# A nanobody against the helical face of HPr

A methionine juts from a short helix of the phosphocarrier protein HPr from Chlamydiales, with leucines beside it and polar residues around the rim. This patch is the target site for a nanobody, a single antibody domain with three binding loops, CDR1 to CDR3.

Target sequence: MKKFSFAVTVTSPQGLHTRPATFIVKLLKGFSSTVTFTFNGETVNAKSVMNILLLAADQNSKIEVTVEGSDADLLKESLIKVFEQGFMERCNGG

Starting binder sequence: QVQLVESGGGLVQAGGSLRLSCAVSGRTSSIKLMGWFRQAPGKEREFVATILWREPYALYADSVKGRFTISRDTAKNMVFLQMNSLKIEDTALYYCAVAVRSKTLDAEDEAFYDYWGQGTQVTVSS

In silico complex, binder last:
């Protein structure tokens, strides 16, 4: 059972509002690992849209992600890509 | 510290409507979630609906979806539950609850909520 933490940065101009939160939850529900986000001393379940919205993480916020489970490495890879590519309406070449 | 007072309960015929209100006083600047739970006699308290204070994102129990609407007035520090198409099974003591801290629990879990009202009775008759 793997458990580790890593950081991601919110690049969305409007922060982690409903649209990026929904996208993140949809992605994370494809994994069996448990995953939490920590920001400003508050920790939330990242598989819940309501929980992500409670963080109130604005643009440039650094979020600590903690994952635990058999697919934690794959989860980390997928989540980092989403945050780096601006999981929102940034033009993806593709 | 936060205090909650529910109102609007009463006796109503099946198929009817009621609107519950919850007034919040005290340190209201820290409100994160406000929700409604209900407890029928002899049963565990169960989740009904909750709404995020910062923006109007709401969750509902499956048993009330399409019939109940939660809303809030942040200027008046009030939360409301509009209950339509009431059923006998909706008979319960309805509690208002507020969360002032984020937690790793689901927002449907009553342990997420820090302060509770005393409840208002809703009785649905045939």

All structures here are computed, and the effect of each substitution is inferred from those models rather than measured. Positions are counted sequentially along each chain, not by an antibody numbering scheme. Each step alters the template, meaning the best binder so far.

## The hydrophobic patch around target M50

Step 1 changes L to Y at position 33 and Y to I at position 57. Predicted affinity falls sharply. In the template, binder L33 in CDR1 rests on target M50 and L54, while Y57 in CDR2 spans target T18, V49, M50 and L53. The variant has no reliable pose, so its contacts cannot be read. Either crowding at 33 or loss of the broad ring at 57 could be responsible.

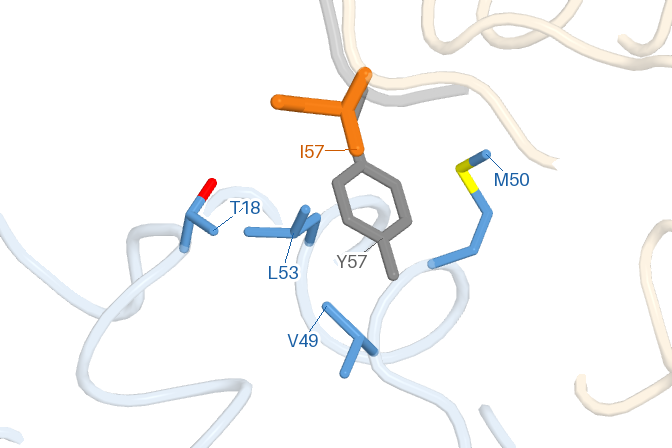
Y to I at position 57, laid onto the template's pose near target T18, V49, M50 and L53, with the old side chain gray, the new one orange and target residues blue. These views use one predicted model apiece and draw its polar contacts as dashes; the text goes by what most predictions agree on, which may be fewer bonds.

Step 2 makes S to A at position 102 and F to Y at position 112, both in CDR3, and affinity will probably stay about level. Alanine lacks the serine hydroxyl but stays against target E42, hydrogen bonding to it through the backbone. Tyrosine keeps the ring on target L54 and adds a hydrogen bond to target N51. Neither is carried forward.

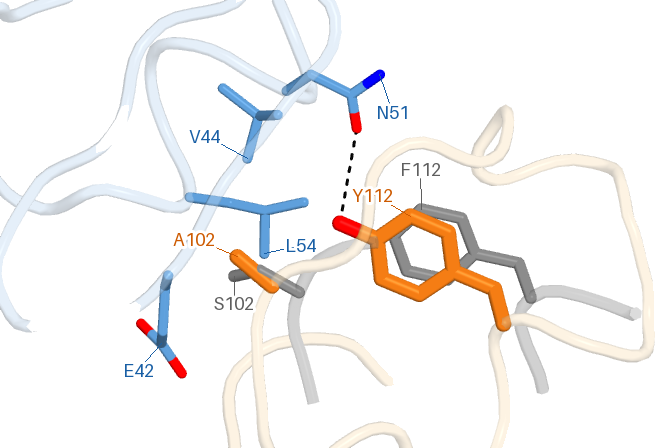
S to A at position 102 and F to Y at position 112, with target E42, V44, N51 and L54.

Step 3 is L to P at position 52, in CDR2, which is predicted to help binding. Leucine touches target M50, L53 and L54, whereas proline touches only M50. Meanwhile binder K32 and S102 gain hydrogen bonds to the backbone of target L54. A compact residue may let the neighbouring loops settle closer. This variant becomes the template.

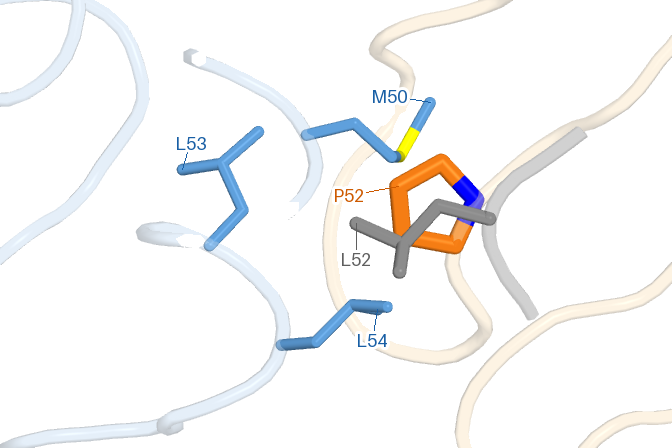
L to P at position 52, with target M50, L53 and L54.

Step 4 brings Y to A at position 57 and S to D at position 102, and the modelled interaction is severely undermined. No credible pose emerges. Alanine cannot cover the surface that tyrosine does, and aspartate puts a negative charge where serine hydrogen bonds to the acidic target E42. Either could be costly.

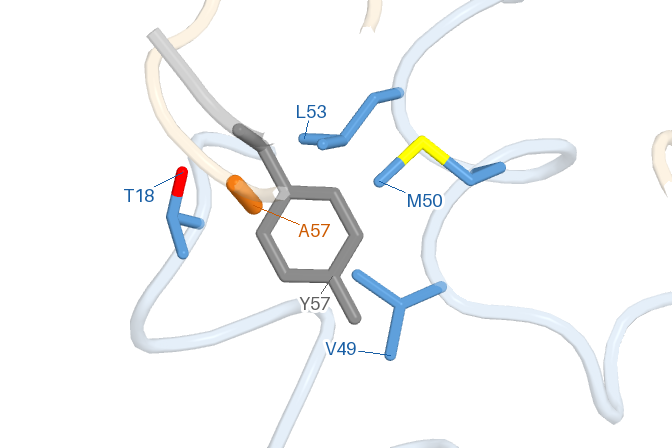
Y to A at position 57, with target T18, V49, M50 and L53.

In step 5, with A to F at position 107, the binder is expected to underperform the template. Both side chains touch target M50, but elsewhere in CDR3, binder T104 loses contact with target V44 and L105 loses its backbone hydrogen bond to target N51. The large ring probably displaces the loop.

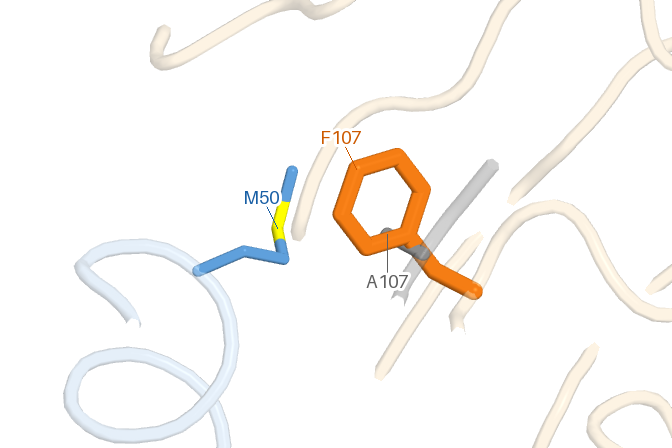
A to F at position 107, with target M50.

Step 6 changes L to V at position 33 and S to Q at position 102. What follows is a large predicted impairment. Valine still reaches target M50 and L54. Glutamine lies against target E42, V44 and L54 but lacks serine's hydrogen bond to E42. Binder K32 loses its salt bridge to E42 and its bond to the L54 backbone, and binder R54 loses its salt bridge to target D58. Glutamine may crowd this polar network, though valine could contribute.

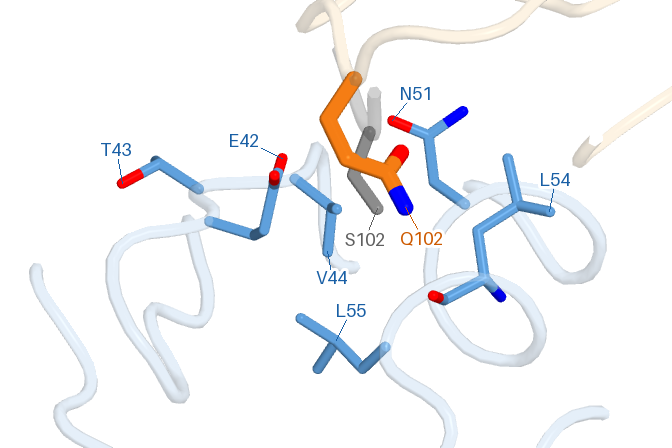
S to Q at position 102, with target E42, V44, N51, L54 and L55.

## CDR2 beside target H17 and T18

Step 7 makes I to T at position 31 and E to I at position 55, and predicted affinity goes down. Position 31 has no lasting contact in either form. Binder E55 touches target H17 and L53 and hydrogen bonds to T18, but isoleucine keeps only L53. Binder P52 gains contact with target L54, while the bonds to that residue's backbone and the salt bridge to target D58 disappear. The lost carboxylate is the likelier cause.

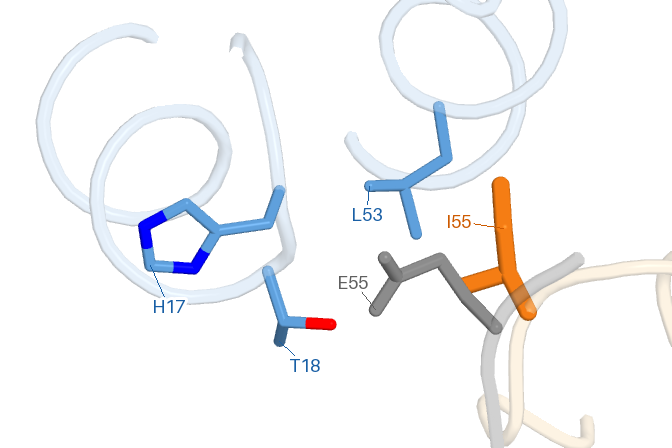
E to I at position 55, with target H17, T18 and L53.

With step 8, E to V at position 55 and T to N at position 104, affinity will probably decrease. Valine also keeps only target L53, and the salt bridge to target D58 goes again. In CDR3, asparagine trades threonine's packing on target T43 and V44 for hydrogen bonds to the backbones of T43 and N45. Any benefit there may be masked by the loss at 55.

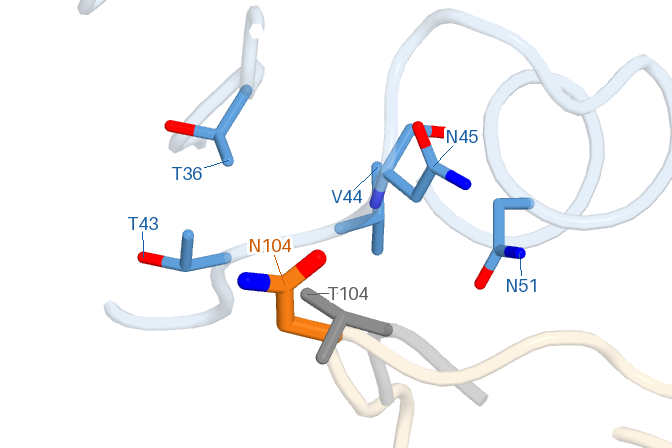
T to N at position 104, with target T36, T43, V44, N45 and N51.

Step 9 pairs E to L at position 55 with K to R at position 103, which is predicted to hurt binding. Lysine and arginine both merely graze target T43, V44, N45 and N51. Leucine reproduces the losses seen with isoleucine, including the bond to target T18. This recurring pattern suggests that a hydrophobic side chain cannot stand in for a hydrogen bond acceptor here.

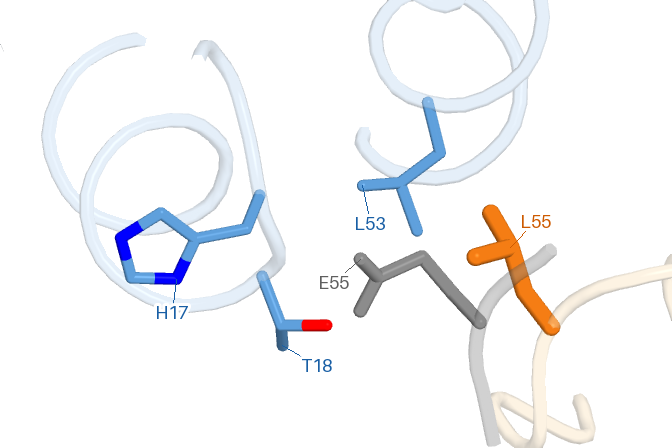
E to L at position 55, with target H17, T18 and L53.

Once step 10 makes Y to D at position 57, the computed interaction is badly weakened, and the model finds no dependable pose. This substitution comes alone, so the loss belongs to position 57. A short, charged side chain is presumably a poor replacement for a ring lying across target V49, M50 and L53.

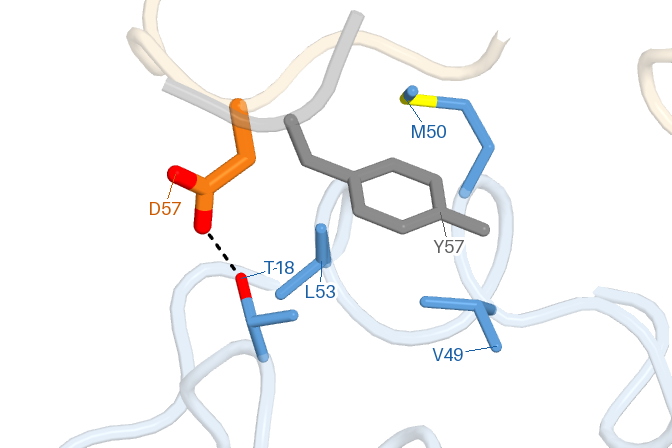
Y to D at position 57, with target T18, V49, M50 and L53.

In step 11, with Y to A at position 57 and K to N at position 103, the binder is predicted to fall far short of the template. Its placement is again uncertain. Binder K103 has little contact to lose, so suspicion falls on removing the tyrosine ring, as in step 4.

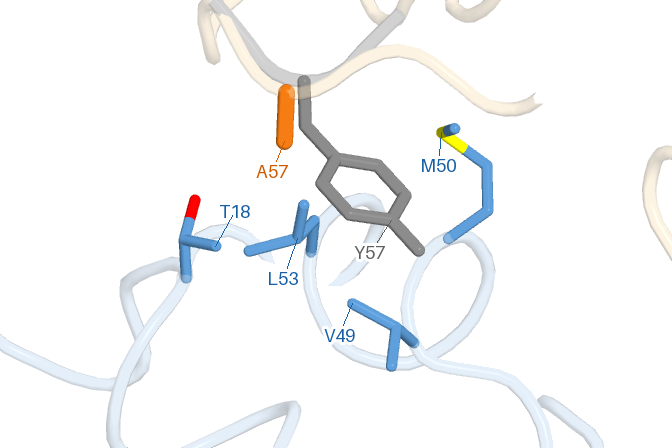
Y to A at position 57, with target T18, V49, M50 and L53.

## The strand from target E42 to N45 and the adjoining helix

Step 12 changes S to E at position 102 and T to A at position 104. The expected result is a severe impairment, with no trustworthy pose. Glutamate would bring bulk and like charge next to target E42, while alanine would give up some of threonine's reach toward target T43 and V44. The two effects cannot be separated.

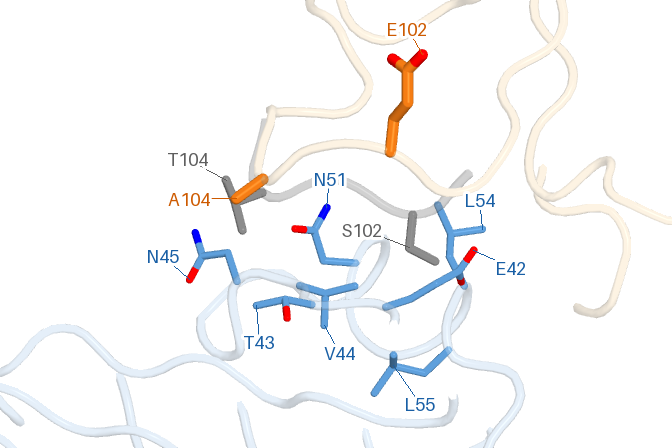
S to E at position 102 and T to A at position 104, laid onto the template's pose near target E42, T43, V44 and N45.

Step 13 makes L to F at position 59 and T to V at position 104, and predicted affinity drops steeply. Binder L59 sits on target M50, where a rigid ring may fit poorly. Valine resembles threonine in shape but lacks its hydroxyl. With no convincing pose, the contacts cannot tell us which matters.

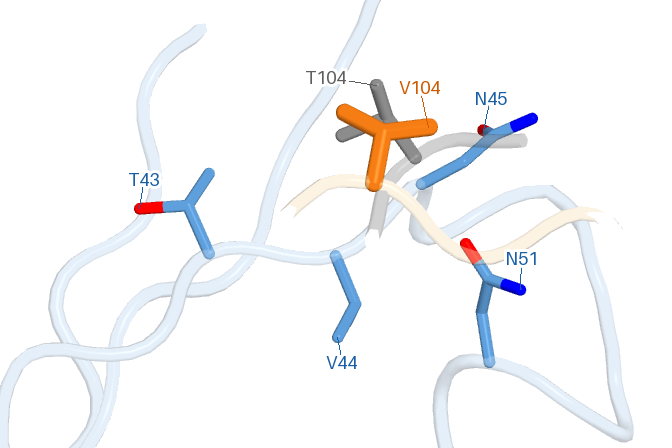
T to V at position 104, laid onto the template's pose near target T43, V44, N45 and N51.

With step 14, L to K at position 59 and F to Y at position 112, affinity will probably increase. Lysine still touches target M50, and tyrosine still touches target L54. Binder K32 and P52 gain contact with L54, while binder L33 and A107 lose contact with M50. This reshuffling does not clearly explain the gain. Both substitutions enter the template.

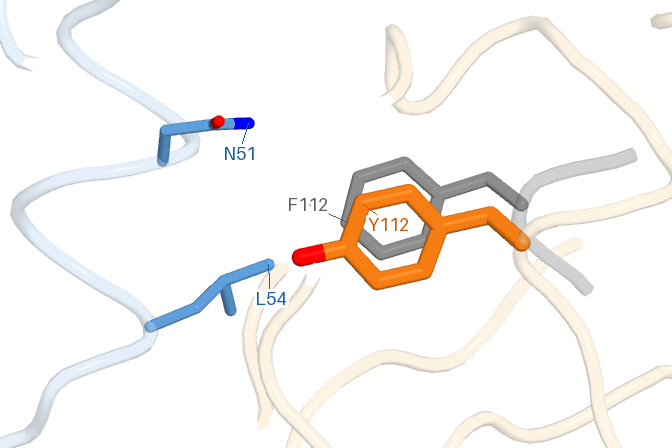
F to Y at position 112, with target N51 and L54.

Step 15 combines S to A at position 102 with T to N at position 104, which is predicted to help binding. Alanine gives up serine's hydrogen bonds and nestles against target E42, L54 and L55. Asparagine keeps contact with target V44, bonds backbone to backbone with T43, and bonds to the backbone of N45. Binder Y112 also gains a hydrogen bond to target N51.

Both substitutions have appeared before, with other partners and without a net gain. Together they may seat CDR3 better along the strand, and both are kept.

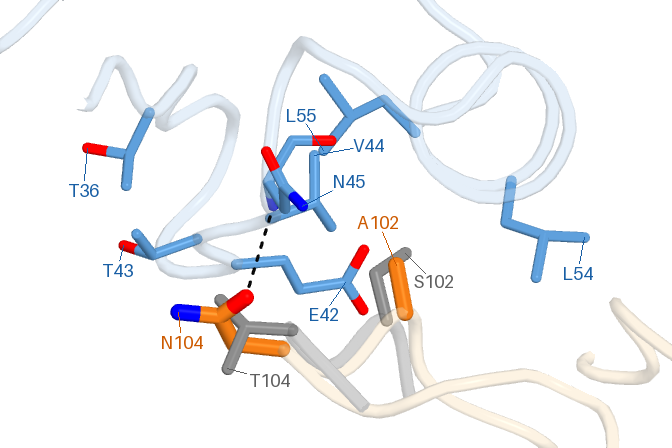
S to A at position 102 and T to N at position 104, with target E42, T43, V44, N45, L54 and L55.

## CDR2 across the helix and its rim

Once step 16 makes P to A at position 52 and K to L at position 59, the modelled interaction is strengthened. Alanine keeps contact with target M50 but lets go of target L54. The restored leucine touches M50 as lysine does, and binder E55 gains packing against target T18. CDR2 may sit more comfortably, though neither substitution can claim sole credit. This is the new template.

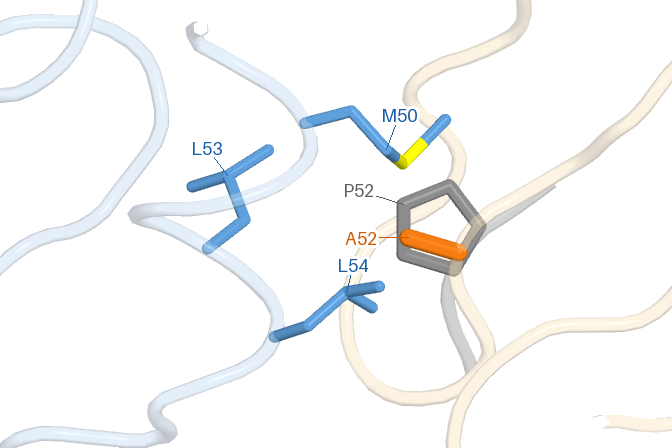
P to A at position 52, with target M50, L53 and L54.

In step 17, with E to L at position 55 and N to D at position 104, the binder is expected to underperform the template. Aspartate preserves asparagine's contacts with the strand. Leucine touches target H17 but loses all of glutamate's contacts with T18, and binder K32 no longer rests on target L54. Position 55 is again the likelier cause, although the new charge at 104 may matter.

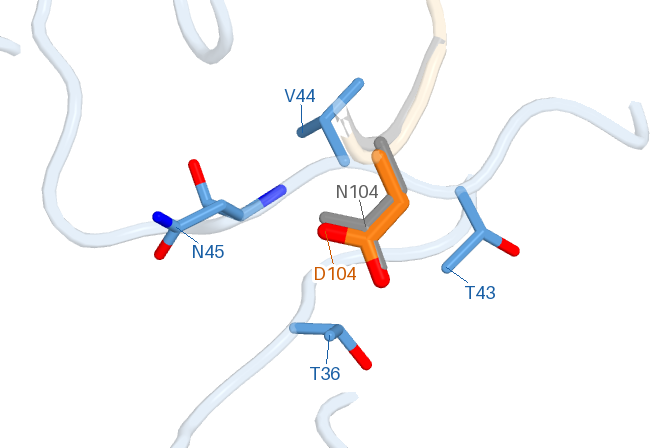
N to D at position 104, with target T36, T43, V44 and N45.

Step 18 changes A to Y at position 52 and Y to W at position 57. What follows is a large predicted impairment, and no pose can be trusted. Both residues border target M50, so enlarging them together probably overfills the space. Whether tryptophan alone would fit remains unknown.

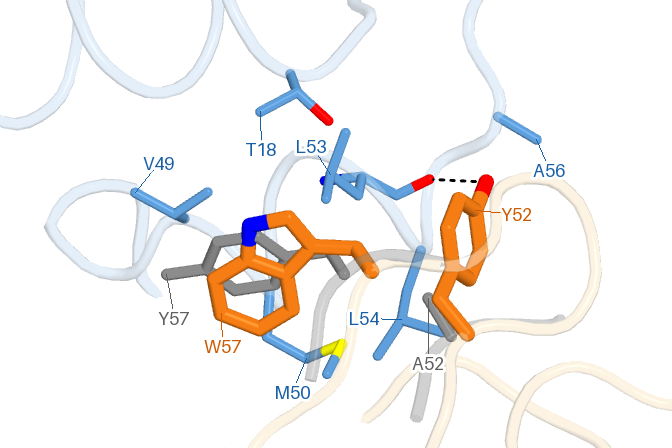
A to Y at position 52 and Y to W at position 57, with target T18, V49, M50, L53, L54 and A56.

Step 19 makes E to D at position 55 and L to Y at position 59, and predicted affinity goes down. Aspartate retains the hydrogen bonds to target T18 but trades packing on H17 and T18 for L53. Tyrosine only brushes target M50, and binder R54 loses its bond to the backbone of target A56. The shorter acid or the poorly seated ring could be responsible.

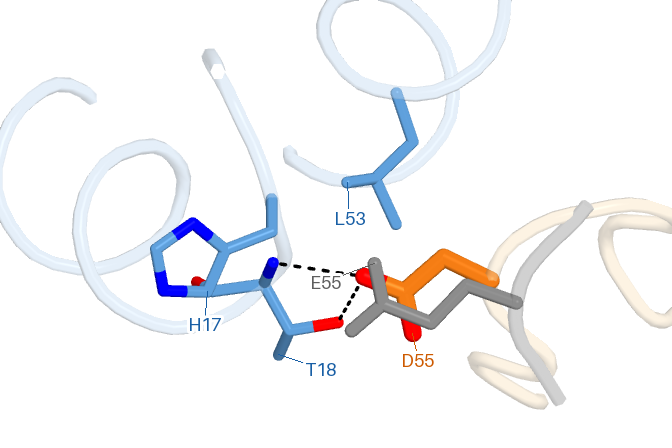
E to D at position 55, with target H17, T18 and L53.

## What this target wants from a binder

The best design comes from step 16, with a confidently modelled interface and predicted binding far better than the start. It carries L to A at position 52, S to A at position 102, T to N at position 104 and F to Y at position 112.

Final binder sequence: QVQLVESGGGLVQAGGSLRLSCAVSGRTSSIKLMGWFRQAPGKEREFVATIAWREPYALYADSVKGRFTISRDTAKNMVFLQMNSLKIEDTALYYCAVAVRAKNLDAEDEAYYDYWGQGTQVTVSS

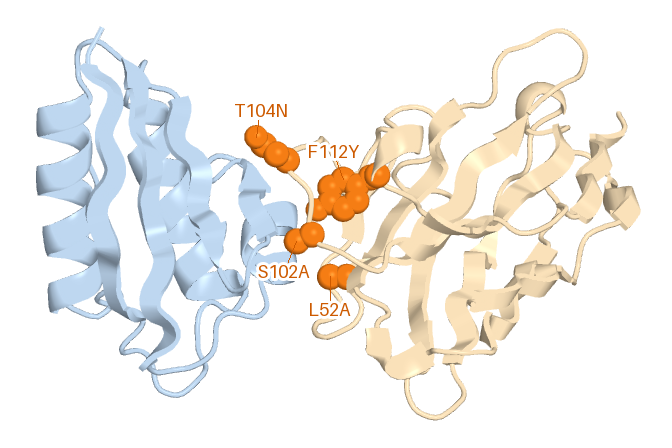
The whole final complex, with the target pale blue, the binder pale orange and side chains that differ from the start as orange spheres.

The predictions favor a close-fitting hydrophobic cover for target M50, L53 and L54. Binder Y57 appears central, since every variant replacing it loses a reliable pose. Leucines at 33 and 59 complete the cover, with lysine also tolerated at 59, and binder Y112 combines packing on target L54 with a hydrogen bond to N51. Binder positions 52, 102 and 107 do best when small.

Around the rim, the predictions favor specific polar partners: binder E55 for target T18, binder K32 for target E42, binder R54 for target D58, and binder N104 for the strand backbone at T43 and N45.

They weigh against a ring at binder position 107 and, less certainly because those substitutions come in pairs, against hydrophobic residues at 55, acidic or long side chains at 102, and rings at 33, 52 or 59.